# Designing a minibinder for a CobQ/CobB/MinD/ParA domain protein

The starting design is a 72-residue, three-helix minibinder set against a bacterial CobQ/CobB/MinD/ParA nucleotide binding domain-containing protein. Every structure and effect on binding described here comes from computation, not experiment.

Target: MEARVFIFAGTTGTGKTEVAINYALQLHQNNEKVALLDFDVVKPYIRIRDKAEILKKAGLEVLMPEGALAFADMPVIPTHTYAWVADKSRKLVVDVGGDKQGSTALAQVMPRIEPGGYEFILVINPFRPFSKTVDQIKKIAGEVAFGARTRFTHIVANPHLKEKSTRKDFLEGLETVKQASEEMSLPIKFVAVSQEYLKDVTQDDLPAPMLPLQLFIKYPWEEKPRVNWIYKKG

Starting binder: MEKSIEELVDEAYELALFIVERMDDPDDEPVVRAALDLLRAILNELYDRAEDVDDHSRGDIFWSMYDYFVLN

Structure prediction before any mutation:
Amino acid sequence: MEARVFIFAGTTGTGKTEVAINYALQLHQNNEKVALLDFDVVKPYIRIRDKAEILKKAGLEVLMPEGALAFADMPVIPTHTYAWVADKSRKLVVDVGGDKQGSTALAQVMPRIEPGGYEFILVINPFRPFSKTVDQIKKIAGEVAFGARTRFTHIVANPHLKEKSTRKDFLEGLETVKQASEEMSLPIKFVAVSQEYLKDVTQDDLPAPMLPLQLFIKYPWEEKPRVNWIYKKG
Amino acid sequence: MEKSIEELVDEAYELALFIVERMDDPDDEPVVRAALDLLRAILNELYDRAEDVDDHSRGDIFWSMYDYFVLN
């Protein structure tokens, strides 16, 4: 049976939300019936309503649980969320929050997925402090899988260092993820490539299909010129 | 006496907004520079506590600020 539910997880700073959005859009653009479940139960700063509006205009069905999910040590899952997860009429892409409540919420809804019906996907940015080495990646994978009470099935690489990162930097980061994939026996599902790298990186450079990324989530500073090149560092 | 992750990220966020609102006006350079110094100090303290940040609801916004204001 082919997987119906695609669950993207990882620590903060890995870009998993943008990866999940772009994967769902790729499915939609390939004429598949798909919804995106925003399973991040706490978003204190972000313009969630603007995100949903933009994605709906692009044609993507966006599901956002409603209610007081963030008030307790254990999140209360709205009943309609279970129905969304159980709906076999379409594929479901799930963006899991990177905090304790996200892992707990995932474990609550997993029983509603048919056997063999999901992929649990670890998103890795090999330039973050706790993902720079294979051993660190394995530790994170173990911790996230334990909290969610399931096992990862796939890895996604999202090697992003900074705006001026070179092709060499990108490929060095990718090599770490390849080694982790081999040691953990988890296949790389795809490699996410931000648009600024697309001119320097081709499919032949990659051990798995490319997912080109369009950025949908921007904070106010991300829409401005970089402060550092305007002012000398103090 | 150590401030919480939430407190530090909230303070950083307010400084980030302050800077963004004023960074295009040369007359504001001294106050923007002072705010940027404070923001970077907070972000570096959060970076030293990155294990706590990686499992925190404010982690994604922290990394966005760190990438923009510290790494660039």

Binder helices 1 and 3 surround target W221. The end of helix 2 meets target T11, T12, P129 and F130, while binder W63 lies against target T12, G13, R128 and P129. Binder D24 and D67 form salt bridges with target K224 and R128, respectively.

Each candidate is compared with the parent sequence, the best design so far. Replacements are always in the binder, and target residues are marked as such.

## Helix 2 and its flanking helices

Q: Say we engineer V9I+A50E into the binder. Gain, loss, or no real change?

A: A large predicted loss. V9 in helix 1 only grazes target Y45, and I9 finds no steady partner. Position 50 shifts from target F130 to P129, and Q-tip-sized A50 gives way to a long, charged side chain. The backbone-to-backbone hydrogen bond from D54 to target T12 disappears. Glutamate may suit this nonpolar spot poorly, though neither replacement is isolated.

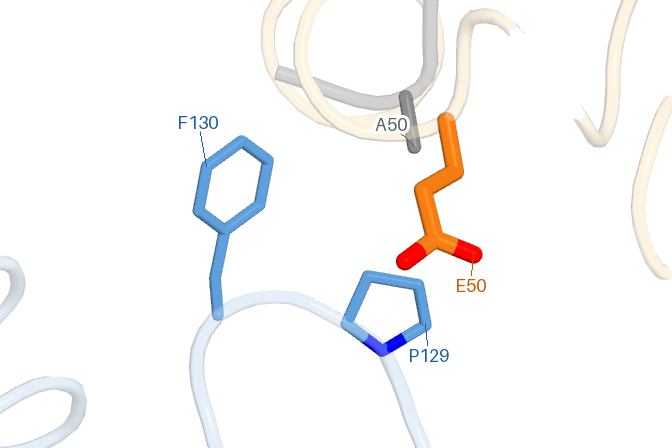
A50E beside target P129 and F130, with the old side chain gray, the new one orange and target residues blue. Here and below, any dashes link polar atoms that lie close in one sampled model; the text goes by what most predictions agree on, which may be fewer bonds.

Q: How does R33E+W63Q change affinity?

A: It probably lowers it sharply, and no reliable pose emerges. In the parent, R33 in helix 2 hydrogen-bonds to the backbone of target K232, and W63 covers the target's T12 loop and P129. Either the charge reversal or the missing ring could be responsible.

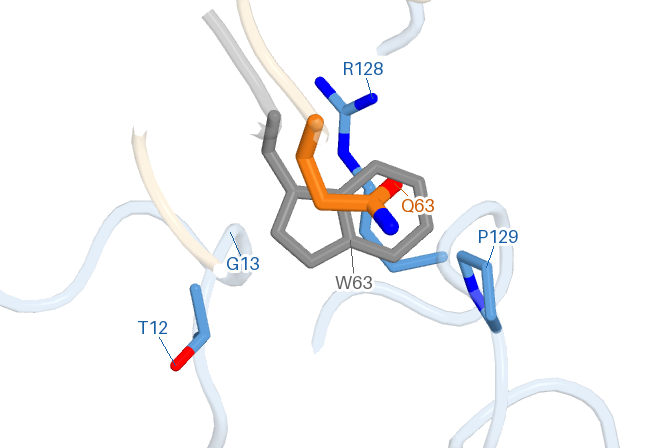
W63Q with target T12, G13, R128 and P129.

Q: Is E29H an improvement on the parent sequence?

A: No, it is a big predicted step backward, with the binder's placement left uncertain. E29 in helix 2 has no steady target partner in this parent, so contacts do not explain the result.

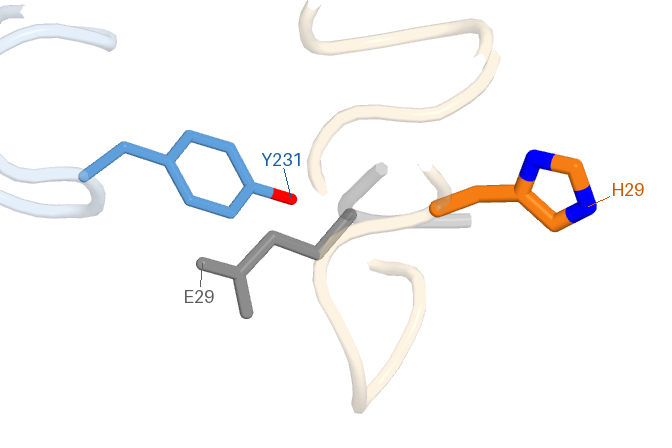
E29H, overlaid on the earlier design's pose, near target Y231.

Q: What consequence does R40W+Y47M have for binding?

A: Predicted binding becomes much weaker, with no dependable pose. In the parent's helix 2, R40 brushes target K233 and Y47 rests on target P129. Aromatic rings pack well against proline, so losing the tyrosine may hurt, as may the bulky new tryptophan.

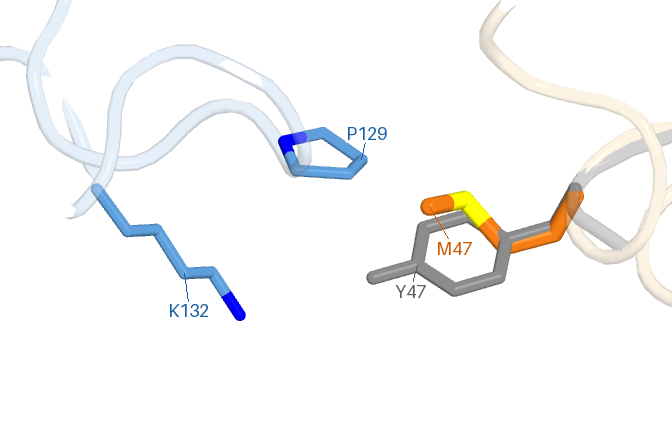
Y47M, overlaid on the earlier design's pose, with target P129 and K132.

## The end of helix 2 and the adjoining loop

Q: Would E51Y+D54Q likely compromise the binder's hold?

A: Unlikely; the modelled hold tightens. Y51 keeps the contact E51 makes with target F130. Q54 preserves the contacts with target T11 and T12 and also reaches F130. Elsewhere, W63 gains a hydrogen bond to target T12, and D60 a salt bridge to target K16. Neutral side chains plausibly suit a phenyl ring better than carboxylates do. Both replacements carry forward.

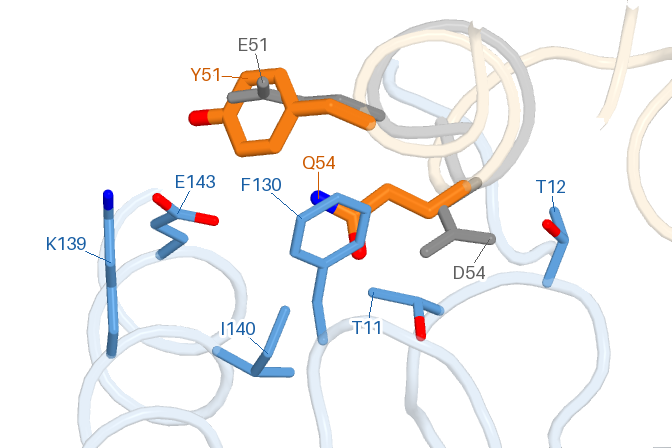
E51Y+D54Q among target T11, T12, F130, K139, I140 and E143.

Q: Suppose we introduce A50S. Gain, loss, or no real change?

A: No real change is predicted. Serine, nearly as small as alanine, sits against target P129 just as A50 now does. D55 picks up target K100, while D60 loses its bridge to target K16. The parent keeps alanine.

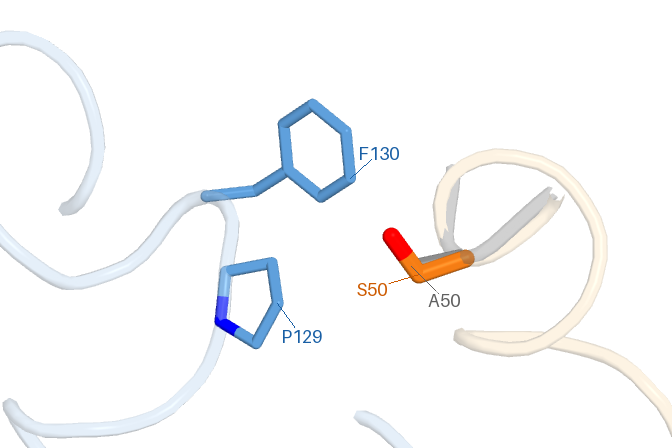
A50S next to target P129 and F130.

Q: How does V32A+R58Q affect affinity?

A: It probably raises it. V32 has no steady partner, but A32 and its neighbour R33 both touch target W229. In the loop, Q58 retains arginine's packing and hydrogen bond with target Y45 but leaves target P44. The smaller alanine may let W229 settle against helix 2, although credit cannot be divided. Both join the parent sequence.

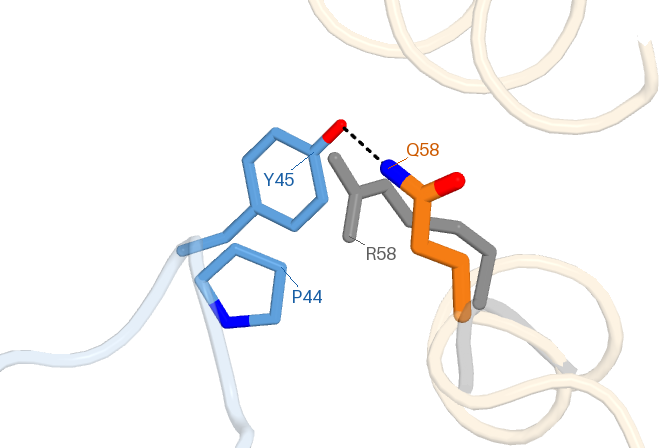
R58Q with target P44 and Y45.

## Helix 3 and the surrounding surface

Q: Does M65V+N72Q improve on the parent?

A: No, the prediction is a step backward. V65 still touches target W221, but I61 loses that contact. Terminal N72 hydrogen-bonds to the backbone of target I230 and lies against target Y231, whereas Q72 moves to target K164. The lost terminal contacts may matter, and so may valine's poorer fit to a helix.

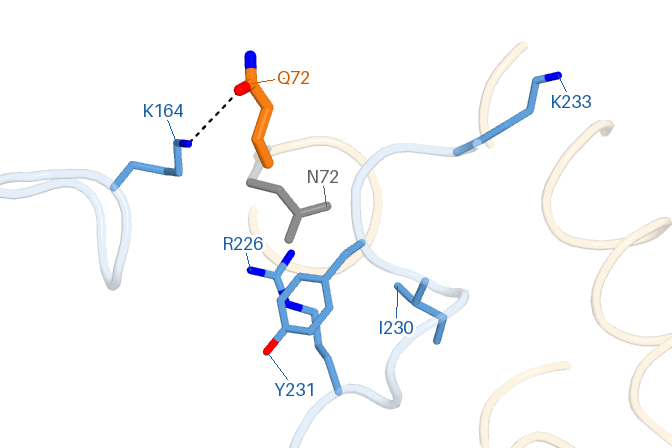
N72Q with target K164, R226, I230, Y231 and K233.

Q: What does D10K+A50S do to binding?

A: Essentially nothing, as modelled. K10 in helix 1 gives up aspartate's hydrogen bond to target Y45, while S50 again preserves the contact with target P129. That hydrogen bond appears dispensable. Neither replacement is kept.

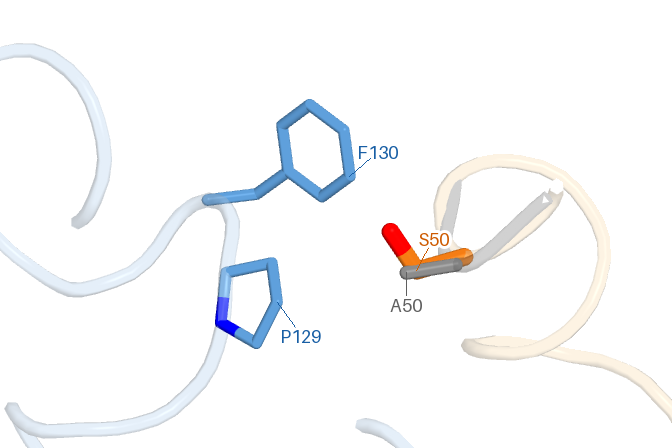
A50S alongside target P129 and F130.

Q: Would W63Y be likely to loosen the hold?

A: Yes, the predicted hold weakens. Tyrosine touches the same target residues, T12, G13, R128 and P129, but lacks the hydrogen bond to T12. Tryptophan's broader ring and its NH donor seem to fit this site better.

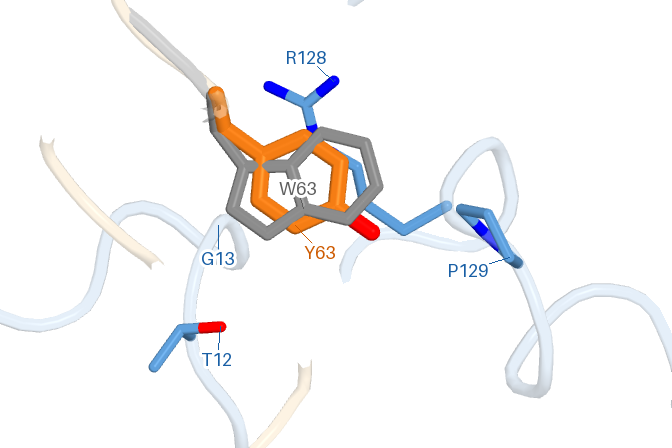
W63Y against target T12, G13, R128 and P129.

Q: Say we build in L36V+I61F. Gain, loss, or no real change?

A: A large computed loss. Shortening L36 in helix 2 keeps target W229 but releases target I230. F61 meets target Y45, Y219 and W221, as isoleucine does, yet Y68 loses its hydrogen bonds to target K224 and R226. The larger ring may shift helix 3, or valine may leave a gap.

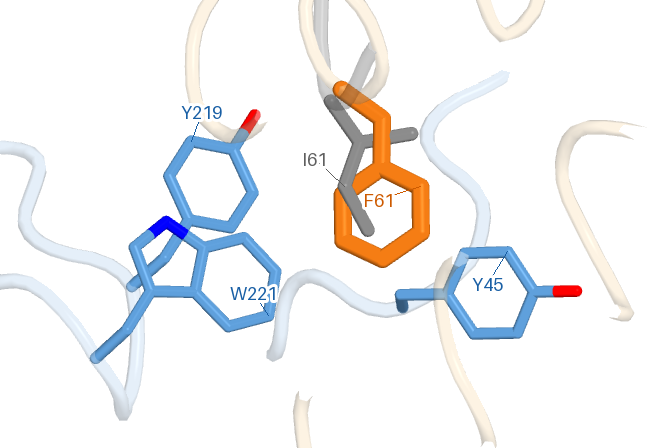
I61F among target Y45, Y219 and W221.

Q: How does A50L+W63I change affinity?

A: It probably lowers it greatly, and the model finds no convincing pose. Both parent residues touch target P129. Leucine may crowd that spot, while isoleucine offers neither tryptophan's flat face nor its hydrogen bond to target T12.

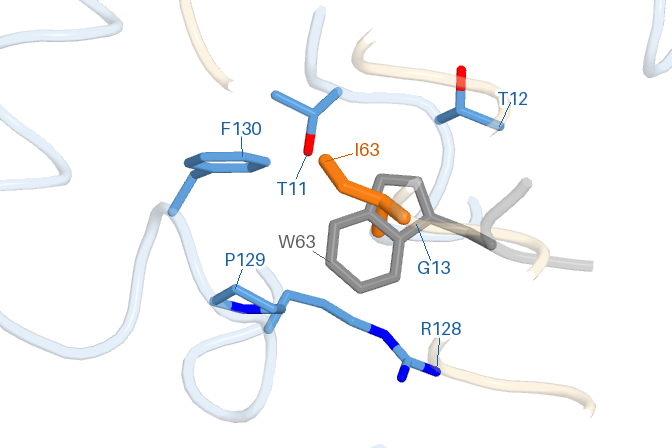
W63I with target T11, T12, G13, R128, P129 and F130.

## The interface rim and the target's loops

Q: Is D55K better than the parent sequence?

A: Yes, a predicted improvement. At the end of helix 2, D55 only skims target T12, G98, D99 and K100. The longer, positive K55 forms a salt bridge with target E143, which likely explains the gain even though D60 loses its bridge to target K16. K55 carries forward.

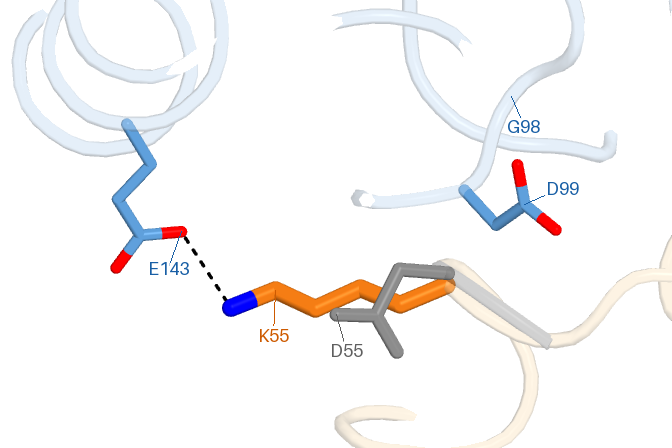
D55K with target G98, D99 and E143.

Q: What consequence does Y68K have?

A: Modelled binding becomes weaker. In helix 3, Y68 lies against target W221 and R226. Lysine keeps W221 and adds a salt bridge to target E163, but loses R226, while V20 lets go of target P220 and its hydrogen bond to target K224. The new charge pair apparently cannot replace the ring's packing.

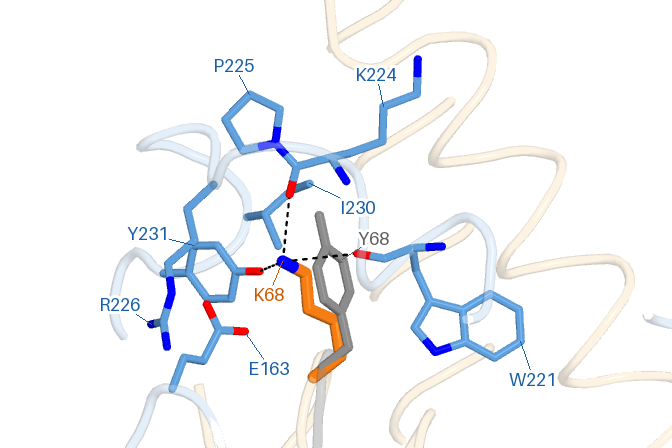
Y68K with target E163, W221, K224, P225, R226, I230 and Y231.

Q: Would M23Q+I61V likely compromise the hold?

A: Yes, it probably would. Loop residue M23 rests on target V227 and W229; glutamine keeps V227 but trades the W229 packing for a backbone hydrogen bond. V61 still meets target Y219 and W221 and adds Y45, while R33 stops packing against target W229. Reduced nonpolar cover at either position could be the cause.

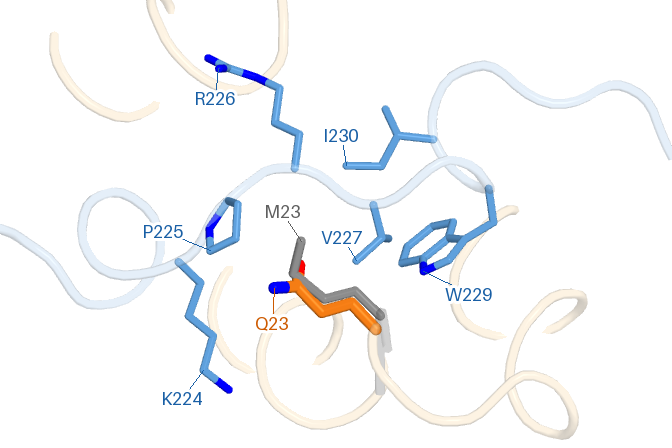
M23Q with target K224, P225, R226, V227, W229 and I230.

Q: Suppose we make E29D+S64G. Gain, loss, or no real change?

A: A predicted loss. E29 now touches target W229, a contact the shorter aspartate does not keep. G64 gives up serine's hydrogen bonds to target W221 and E222 and hardly reaches target Y219. Glycine also tends to destabilize helices, so either replacement may contribute.

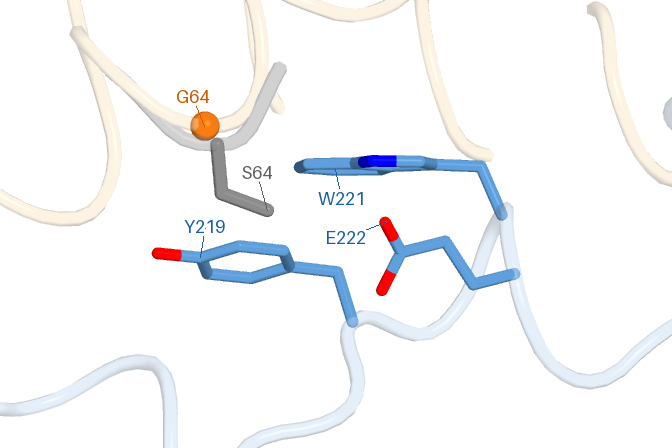
S64G beside target Y219, W221 and E222.

Q: How does D60N alter affinity?

A: It probably lowers it steeply. Like aspartate, N60 in helix 3 touches target T12 and hydrogen-bonds to the backbone of target G13. However, W63 and Y68 lose hydrogen bonds to target T12 and K224, respectively. The negative charge may suit this loop's backbone NH groups and nearby target K16, although this parent has no salt bridge there.

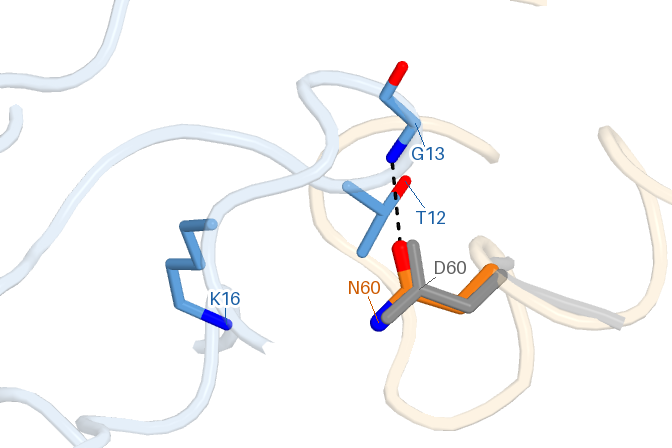
D60N with target T12, G13 and K16.

## The resulting design

The best design combines V32A+E51Y+D54Q+D55K+R58Q. It is predicted to bind far better than the start, with a confidently modelled interface.

Final binder: MEKSIEELVDEAYELALFIVERMDDPDDEPVARAALDLLRAILNELYDRAYDVQKHSQGDIFWSMYDYFVLN

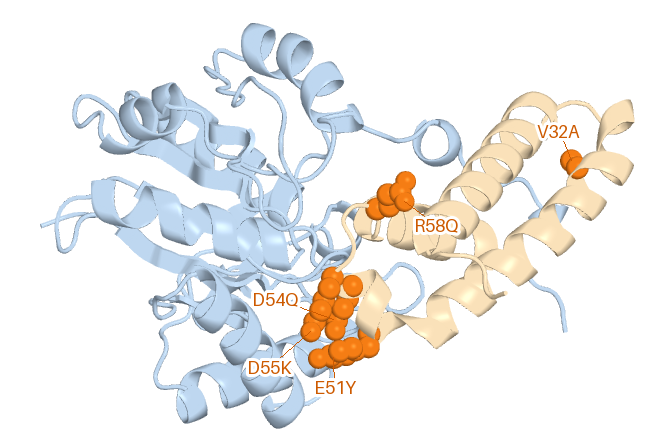
The final complex, target pale blue and binder pale orange, with side chains that differ from the start as orange spheres.

## What this target wants

At the target's T12 loop, the predictions favor binder W63 and a negative D60. Near target P129 and F130, they favor a small residue at binder position 50, with Y47 retained and the neutral pair Y51 and Q54. A positive K55 complements target E143.

Around target W221, the favored binder keeps medium-sized I61, nonpolar M65, hydrogen-bonding S64 and aromatic Y68. Around target W229, it combines small A32 with the longer M23, E29, R33 and L36. Several of these preferences rest on paired replacements and remain tentative.

The predictions argue against shrinking W63, neutralizing D60, placing histidine at 29 or trading Y68's ring for lysine's salt bridge, and less directly against bulk at 50.